Engineer: The target is a bacterial 6-carboxy-5,6,7,8-tetrahydropterin synthase, and the binder is a nanobody.

Target sequence: MFRVTVTKSFSAAHALKIGGKCEDLHGHNFKVDVTVEGRKLSPEGLLIDFRDLKKWTVEVLDELDHKYLNELAPFSGDCATSERVARFIFESLAARMKGHAARIAEVTVWESDNARVSYTGETR

Starting nanobody: QVQLQESGGGLVQAGGSLRLSCAASGSISDFNFLTWYRQAPGKQREWVATMVFGAYLIYASSVEGRFTLSRDNAKNTVYLQMNSLKPEDTAVYYCNLRQSRKDYWGQGTQVTVSS

Computed backbone of the complex, before any changes:
């Protein structure tokens, strides 16, 4: 089983629940690790082209970058927690890679050097 | 430049169904985000549903299980199937297509659900 990871970042603000309300606004530079896995290599010996995986990751992160996440469509009506951000990135990339031999294995989102959330999908 | 036209709105009894269409003047396969919003009189615009990269479907909790988002790339059309309609679903419904921070909006179609 091969695993390929790319790391990208974006900057955004979000509010988290305090007393059942989304009201503690703060900003982060989010670091994001995207991991793809699989057993089958291309004729060129690649699980996936890093350039493609980086490009697709940037396409997803650009929709979040320099935004107030709680107001974005995917998070509207609830708080944009790091858990929901990680799931959004994972599921968006899974959709982008539909039909590819490799699959998204894990997305990790760091809000700081000391705090991170990982999502591995519902079927692991 | 892409132009969008919503259709399929109208008056319907509570419990009924409508299918909204959003016809684009160009290819919809180029857009990363295909979204429906709605706005009731005197209220802020509310997100309804989004299709991400043509496959990942996300719904507002108020409509989940009742509304279904779909598309037909050959017809350059996005659909919103609305079942089990409630008076609270009364609004103007807007289609939005988005690619790399470019947004395109339709003019809206009125949906009215009577009790």
């Amino acid at each position: 089983m091969f695993r390929v990871t790319v790391t990208k970042s974006f900057s955004a603000a979000h509010a988290l629940k305090i007393g059942g309300k989304c009201e503690d606004l703060h900003g982060h530079n989010f670091k994001v690790d995207v991991t793809v896995e699989g057993r089958k290599l291309s004729p060129e010996g690649l699980l996936i082209d890093f350039r493609d995986l980086k490009k697709w990751t940037v396409e997803v992160l650009d929709e979040l970058d320099h935004k107030y996440l709680n107001e974005l469509a995917p998070f509207s009506g609830d708080c944009a927690t790091s858990e929901r951000v990680a799931r959004f990135i994972f599921e968006s990339l899974a959709a982008r890679m539909k039909g590819h031999a490799a699959r998204i294995a894990e997305v990790t989102v760091w809000e700081s050097d000391n705090a991170r959330v990982s999502y591995t999908g519902e079927t692991r | 430049q892409v132009q969008l036209q919503e259709s399929g709105g109208g008056l319907v009894q509570a419990g009924g169904s409508l299918r909204l269409s959003c016809a684009a003047s160009g290819s919809i396969s180029d857009f990363n985000f295909l979204t429906w919003y709605r706005q009731a009189p005197g209220k802020q615009r509310e997100w309804v549903a989004t299709m991400v990269f043509g496959a990942y479907l996300i719904y507002a909790s108020s409509v989940e299980g009742r509304f279904t988002l779909s598309r037909d790339n050959a017809k350059n059309t996005v659909y919103l199937q609305m079942n089990s309609l409630k008076p609270e679903d009364t609004a103007v419904y807007y289609c939005n297509l988005r690619q790399s921070r470019k947004d395109y909006w339709g003019q809206g179609t009125q949906v009215t659900v009577s009790s």

Numbering runs sequentially along each chain rather than by an antibody scheme. How does the starting design sit?

Analyst: Every structure and binding outcome here is computed, with none measured. The binder's CDR2 lies along a target helix: V52 meets S92, A55 meets A95, Y56 covers F88 and E91, and F53 reaches V60, S92, A95 and R96. The binder's I58 touches target P74 and F88, while framework residue W47 rests on loop residues A73 and S76. From CDR1, F33 contacts target E63 and F88. From CDR3, R98 forms a salt bridge with E63 but also lies near the target's positively charged K67.

Engineer: What happens in the trial of R98L, in the binder's CDR3?

Analyst: It ranks lower than the start. Leucine cannot keep arginine's salt bridge to target E63, and the variant has no reliable pose. A purely hydrocarbon side chain may be a poor neighbor for the charged E63 and K67.

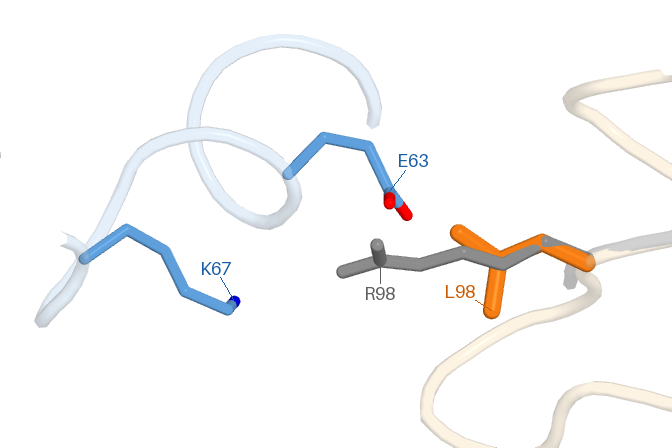
R98L is overlaid on the earlier pose near E63 and K67, with the old side chain gray, the new one orange and target residues blue. Dashes in these pictures mark polar contacts in a single prediction; some don't hold up in repeat predictions, and the text doesn't count them.

Engineer: And A55G, in CDR2?

Analyst: The calculation disfavors it. Glycine removes the methyl group that rests on target A95 and makes the backbone more flexible. Either could matter, but the placement is too uncertain to tell.

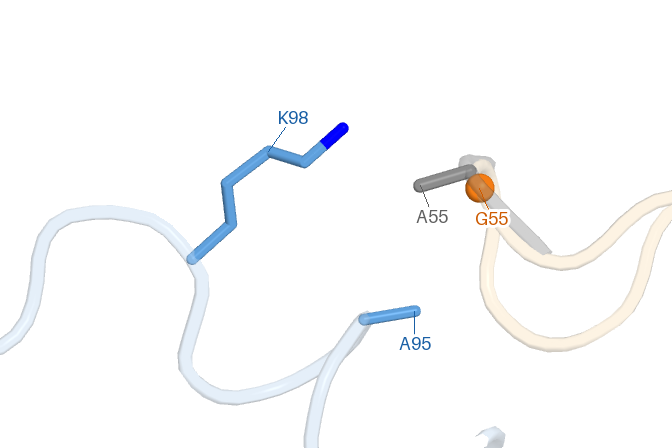
A55G is shown with target A95 and K98.

Engineer: What does F53R do in the same loop?

Analyst: It is predicted to impair binding. Phenylalanine spans target V60, S92, A95 and R96. Arginine would bring a charge into that partly nonpolar patch, near another arginine, which may be why no dependable pose emerges.

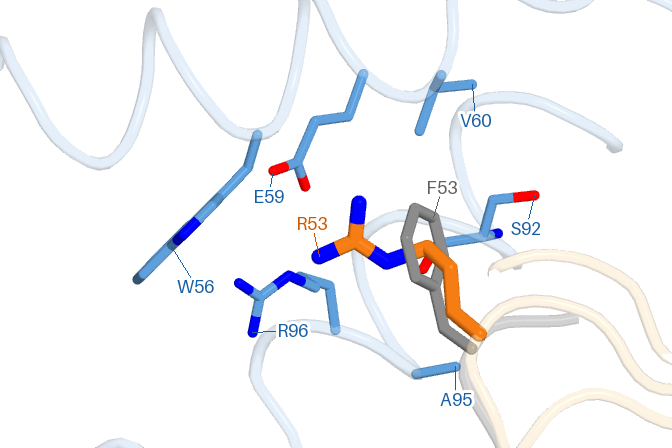
F53R is overlaid on the earlier pose near target V60, S92, A95 and R96.

Engineer: How does Y56H compare?

Analyst: Lower than the start, with an uncertain pose. Tyrosine lies against target F88 and E91, and histidine's smaller, more polar ring probably covers that surface less well.

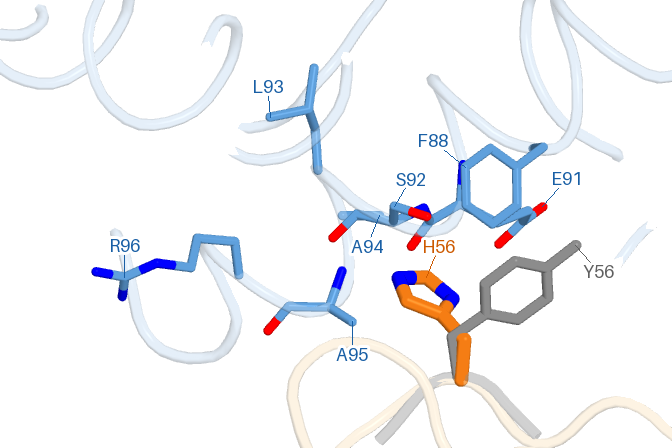
Y56H is overlaid on the earlier pose beside target F88 and E91.

Engineer: What about glutamine in CDR3, R98Q?

Analyst: This replacement is disfavored. Glutamine can form hydrogen bonds but gives up the salt bridge with target E63, and the model cannot place the binder with confidence. Polarity alone seems insufficient here.

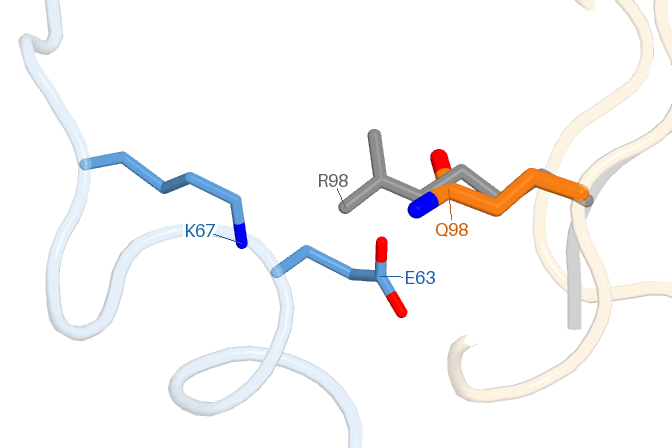
R98Q is overlaid on the earlier pose near target E63 and K67.

Engineer: And reversing the charge with R98E?

Analyst: That ranks lower too. Glutamate might suit target K67, but it would face E63 with a like charge where arginine has a salt bridge. Repulsion is a plausible cause, though there is no trustworthy pose to check.

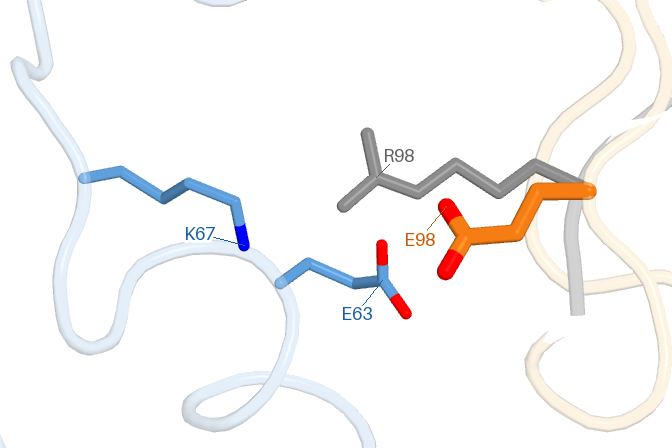
R98E is overlaid on the earlier pose near target E63 and K67.

Engineer: What comes of R101G, further along CDR3?

Analyst: The ranking is essentially unchanged. Arginine only grazes target D62 and glycine makes no lasting contact, so this side chain appears to contribute little. The starting design remains the current lead.

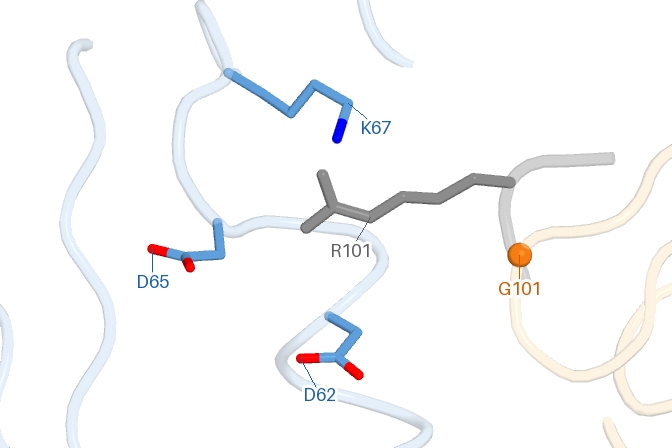
R101G is shown with target D62, D65 and K67.

Engineer: How does F33D fare in CDR1?

Analyst: The calculation disfavors it, and the pose becomes unreliable. Phenylalanine sits against target E63 and F88. Aspartate would remove that broad ring and bring a negative charge toward E63.

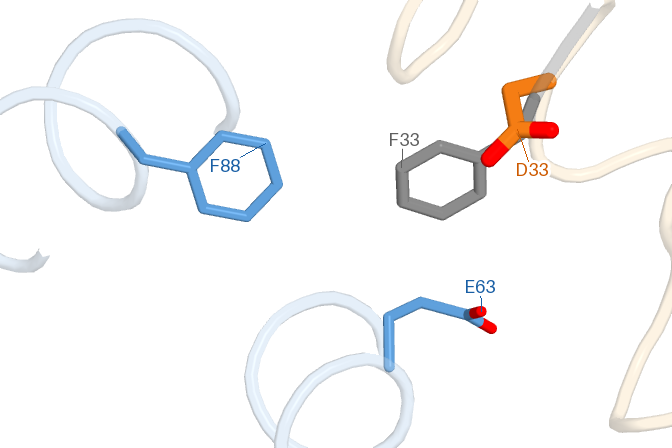
F33D is overlaid on the earlier pose near target E63 and F88.

Engineer: And its neighbor, with N32S?

Analyst: It is predicted to improve binding by a large margin. Asparagine has no consistent target contact, whereas serine sits against E63 and hydrogen bonds to it. Its short reach may put the hydroxyl just where the carboxylate can accept a bond.

The wider interface shifts as well. The binder's F33 and V52 gain target P74, and T35 gains A73. Meanwhile W47 leaves A73, V52 leaves S92 and F53 leaves A95. The benefit may therefore include a better overall seating. N32S is carried forward as the current lead.

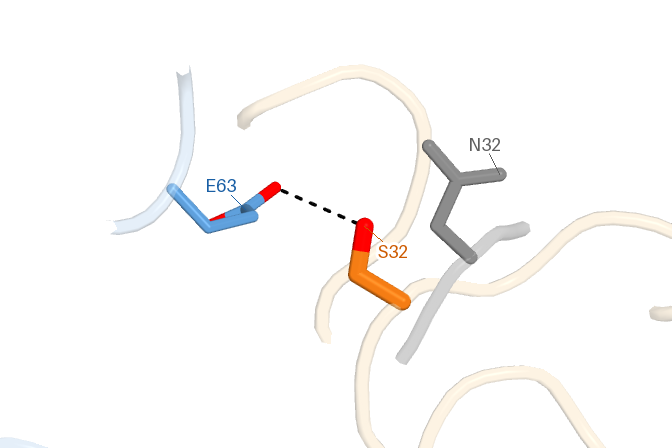
N32S is shown with target E63.

Engineer: On that design, what does T50L do in CDR2?

Analyst: It ranks far below the current lead. Threonine just brushes target A73, while leucine presses against P74. The binder's S32 loses its contact and hydrogen bond with E63, F33 loses P74, and the earlier contacts of W47, V52 and F53 return. The bulkier side chain seems to push the binder back toward its original seating, so a local gain costs more elsewhere.

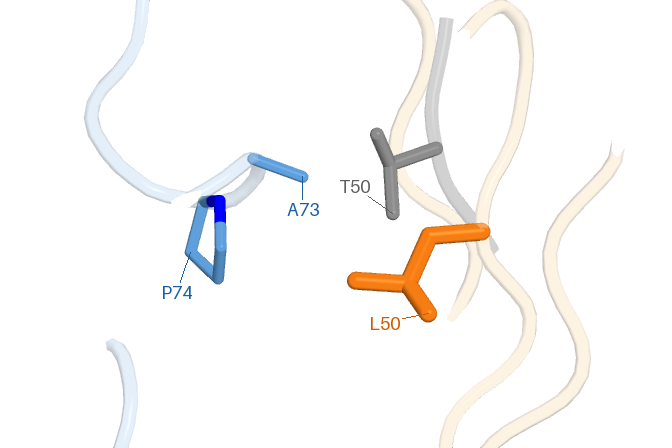
T50L is shown with target A73 and P74.

Engineer: What is the outcome for Y56N?

Analyst: It is strongly disfavored, with no dependable pose. Asparagine lacks the ring that tyrosine lays against target F88 and E91. Together with histidine, this suggests that the site prefers a large aromatic surface to a smaller polar group.

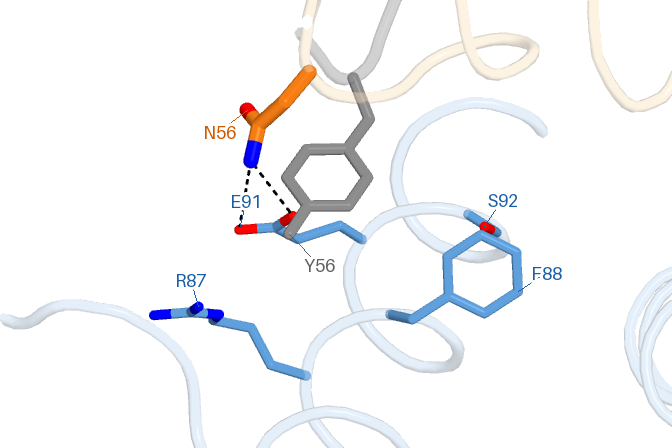
Y56N is shown with target R87, F88, E91 and S92.

Engineer: And F53Q?

Analyst: It is predicted to impair binding greatly, and the placement is uncertain. In the current lead, phenylalanine contacts target V60, S92 and R96. Glutamine is uncharged and still ranks lower, so the lost ring may explain more than arginine's charge does.

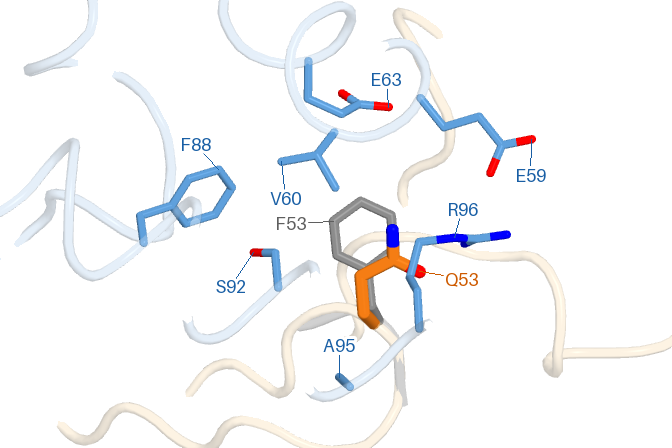
F53Q is overlaid on the earlier pose near target V60, S92 and R96.

Engineer: How about S32R, in CDR1?

Analyst: Far lower than the current lead. Arginine could in principle pair with target E63, but it replaces a compact hydrogen bond with a much longer side chain, and no reliable pose results. Fit probably matters more here than opposite charge.

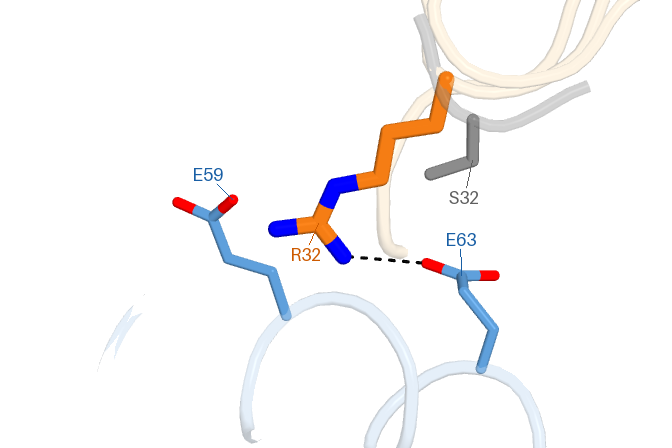
S32R is shown with target E59 and E63.

Engineer: What does F33D do now that serine is beside it?

Analyst: The calculation strongly disfavors it. The ring now touches target P74 as well as E63 and F88, and aspartate is a poor chemical match for all three. As before, the binder's position is left in doubt.

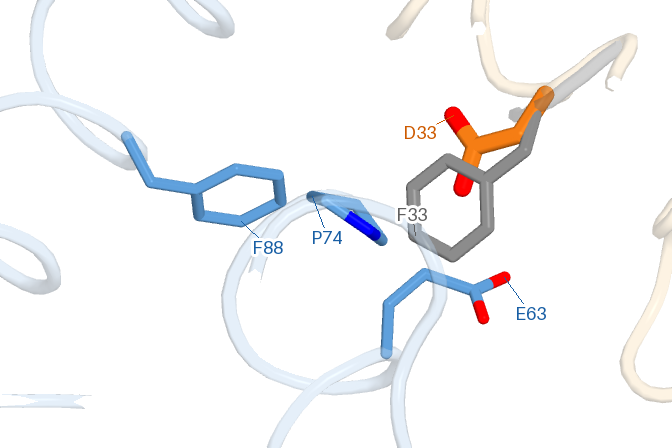
F33D is overlaid on the earlier pose near target E63, P74 and F88.

Engineer: And S32G?

Analyst: It ranks much lower. Glycine has no hydroxyl, and the hydrogen bond and contact with target E63 disappear. The binder's F33 loses P74, T35 loses A73 and W47 loses S76, while the original contacts of W47 with A73, V52 with S92 and F53 with A95 return. Smallness alone is evidently not enough, which supports a role for serine's hydroxyl in holding the newer seating.

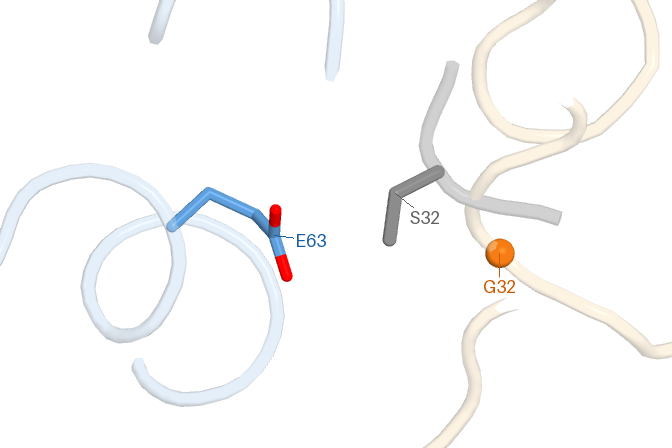
S32G is shown with target E63.

Engineer: Where does F53V come out?

Analyst: Well below the current lead, with a large drop and no settled pose. Valine is nonpolar but probably too short to span target V60, S92 and R96. Charged, polar and small hydrophobic replacements all rank lower here, pointing to the ring's size and shape.

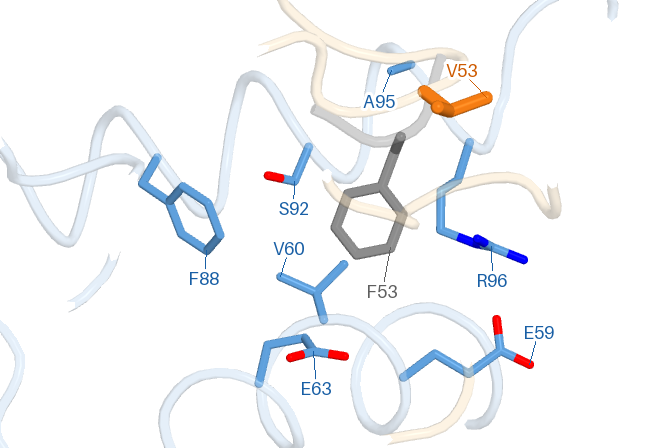
F53V is overlaid on the earlier pose near target V60, S92 and R96.

Engineer: What happens with R98H in CDR3?

Analyst: It is predicted to improve binding. Histidine makes only a glancing contact with target E63, so the salt bridge goes, as does the like charge near K67. The backbone of the binder's S100 gains a hydrogen bond to E63. The compact ring may let the loop settle closer while easing repulsion.

Removing the positive charge cannot be the whole story, since leucine, glutamine and glutamate do that too. Those trials lack S32, however, so the comparison is imperfect. R98H joins N32S in the current lead.

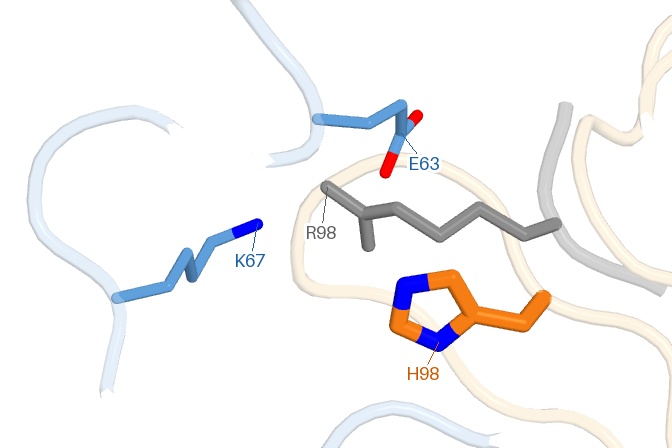
R98H is shown with target E63 and K67.

Engineer: On that background, how does F33V do?

Analyst: It is heavily disfavored. Phenylalanine bridges target E63, P74 and F88, and valine likely cannot reach across them despite being hydrophobic. The model offers no reliable pose.

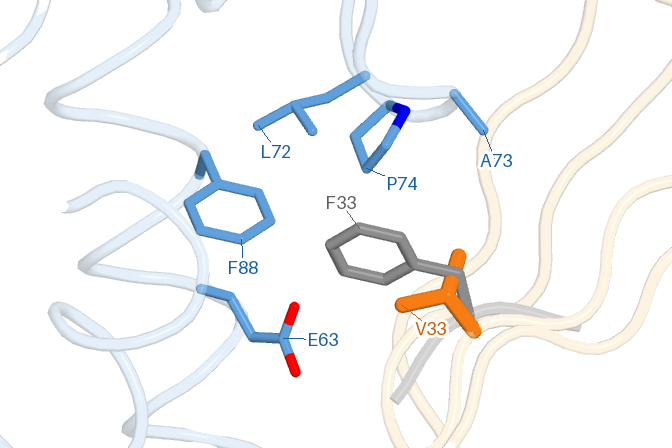
F33V is overlaid on the earlier pose near target E63, P74 and F88.

Engineer: And F33L?

Analyst: It ranks far lower, again with uncertain placement. Leucine is longer than valine but lacks the flat face that phenylalanine presents to target E63, P74 and F88. With aspartate and valine also disfavored, the aromatic shape appears to matter.

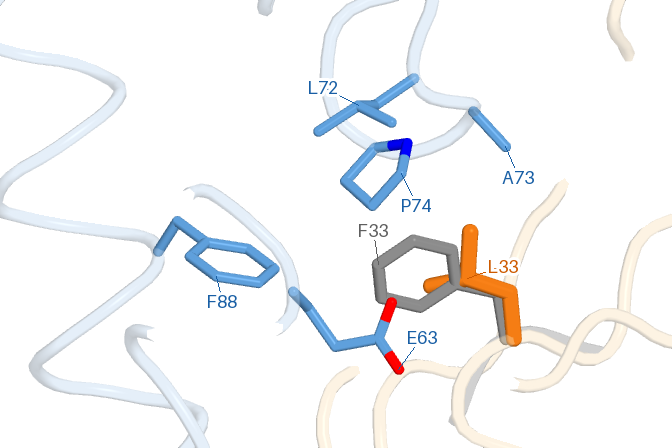
F33L is overlaid on the earlier pose near target E63, P74 and F88.

Engineer: Which design is best overall?

Analyst: The N32S/R98H nanobody, which ranks far above the start and has a confidently predicted interface.

Final sequence: QVQLQESGGGLVQAGGSLRLSCAASGSISDFSFLTWYRQAPGKQREWVATMVFGAYLIYASSVEGRFTLSRDNAKNTVYLQMNSLKPEDTAVYYCNLHQSRKDYWGQGTQVTVSS

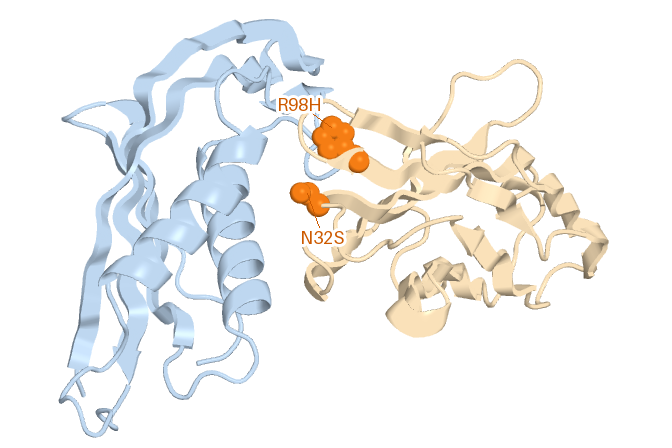
The final complex shows the target in pale blue and the binder in pale orange, with the side chains changed by N32S/R98H as orange spheres.

Engineer: So what does this target want from a binder?

Analyst: The predictions favor aromatic packing around precisely placed hydrogen bonds. In the final design, binder F33 covers target E63, P74 and F88, F53 covers V60, E63 and S92, and Y56 covers F88 and E91. Every replacement tried for these rings ranks lower, though the uncertain poses leave the reasons as inferences. Alanine at binder position 55, against target A95, is preferred to glycine.

Target E63 takes hydrogen bonds from the binder's S32 and the backbone of S100. The calculation favors serine at 32 and, alongside it, histidine at 98, even at the cost of a salt bridge. The binder's T35, W47, T50, V52 and I58 line the target loop from A73 to G77, although only position 50 is tested, and there threonine is preferred to the bulkier leucine.

The predictions argue against shrinking or charging the aromatic positions, placing acidic side chains near E63, and assuming that an arginine will help simply because a glutamate is nearby.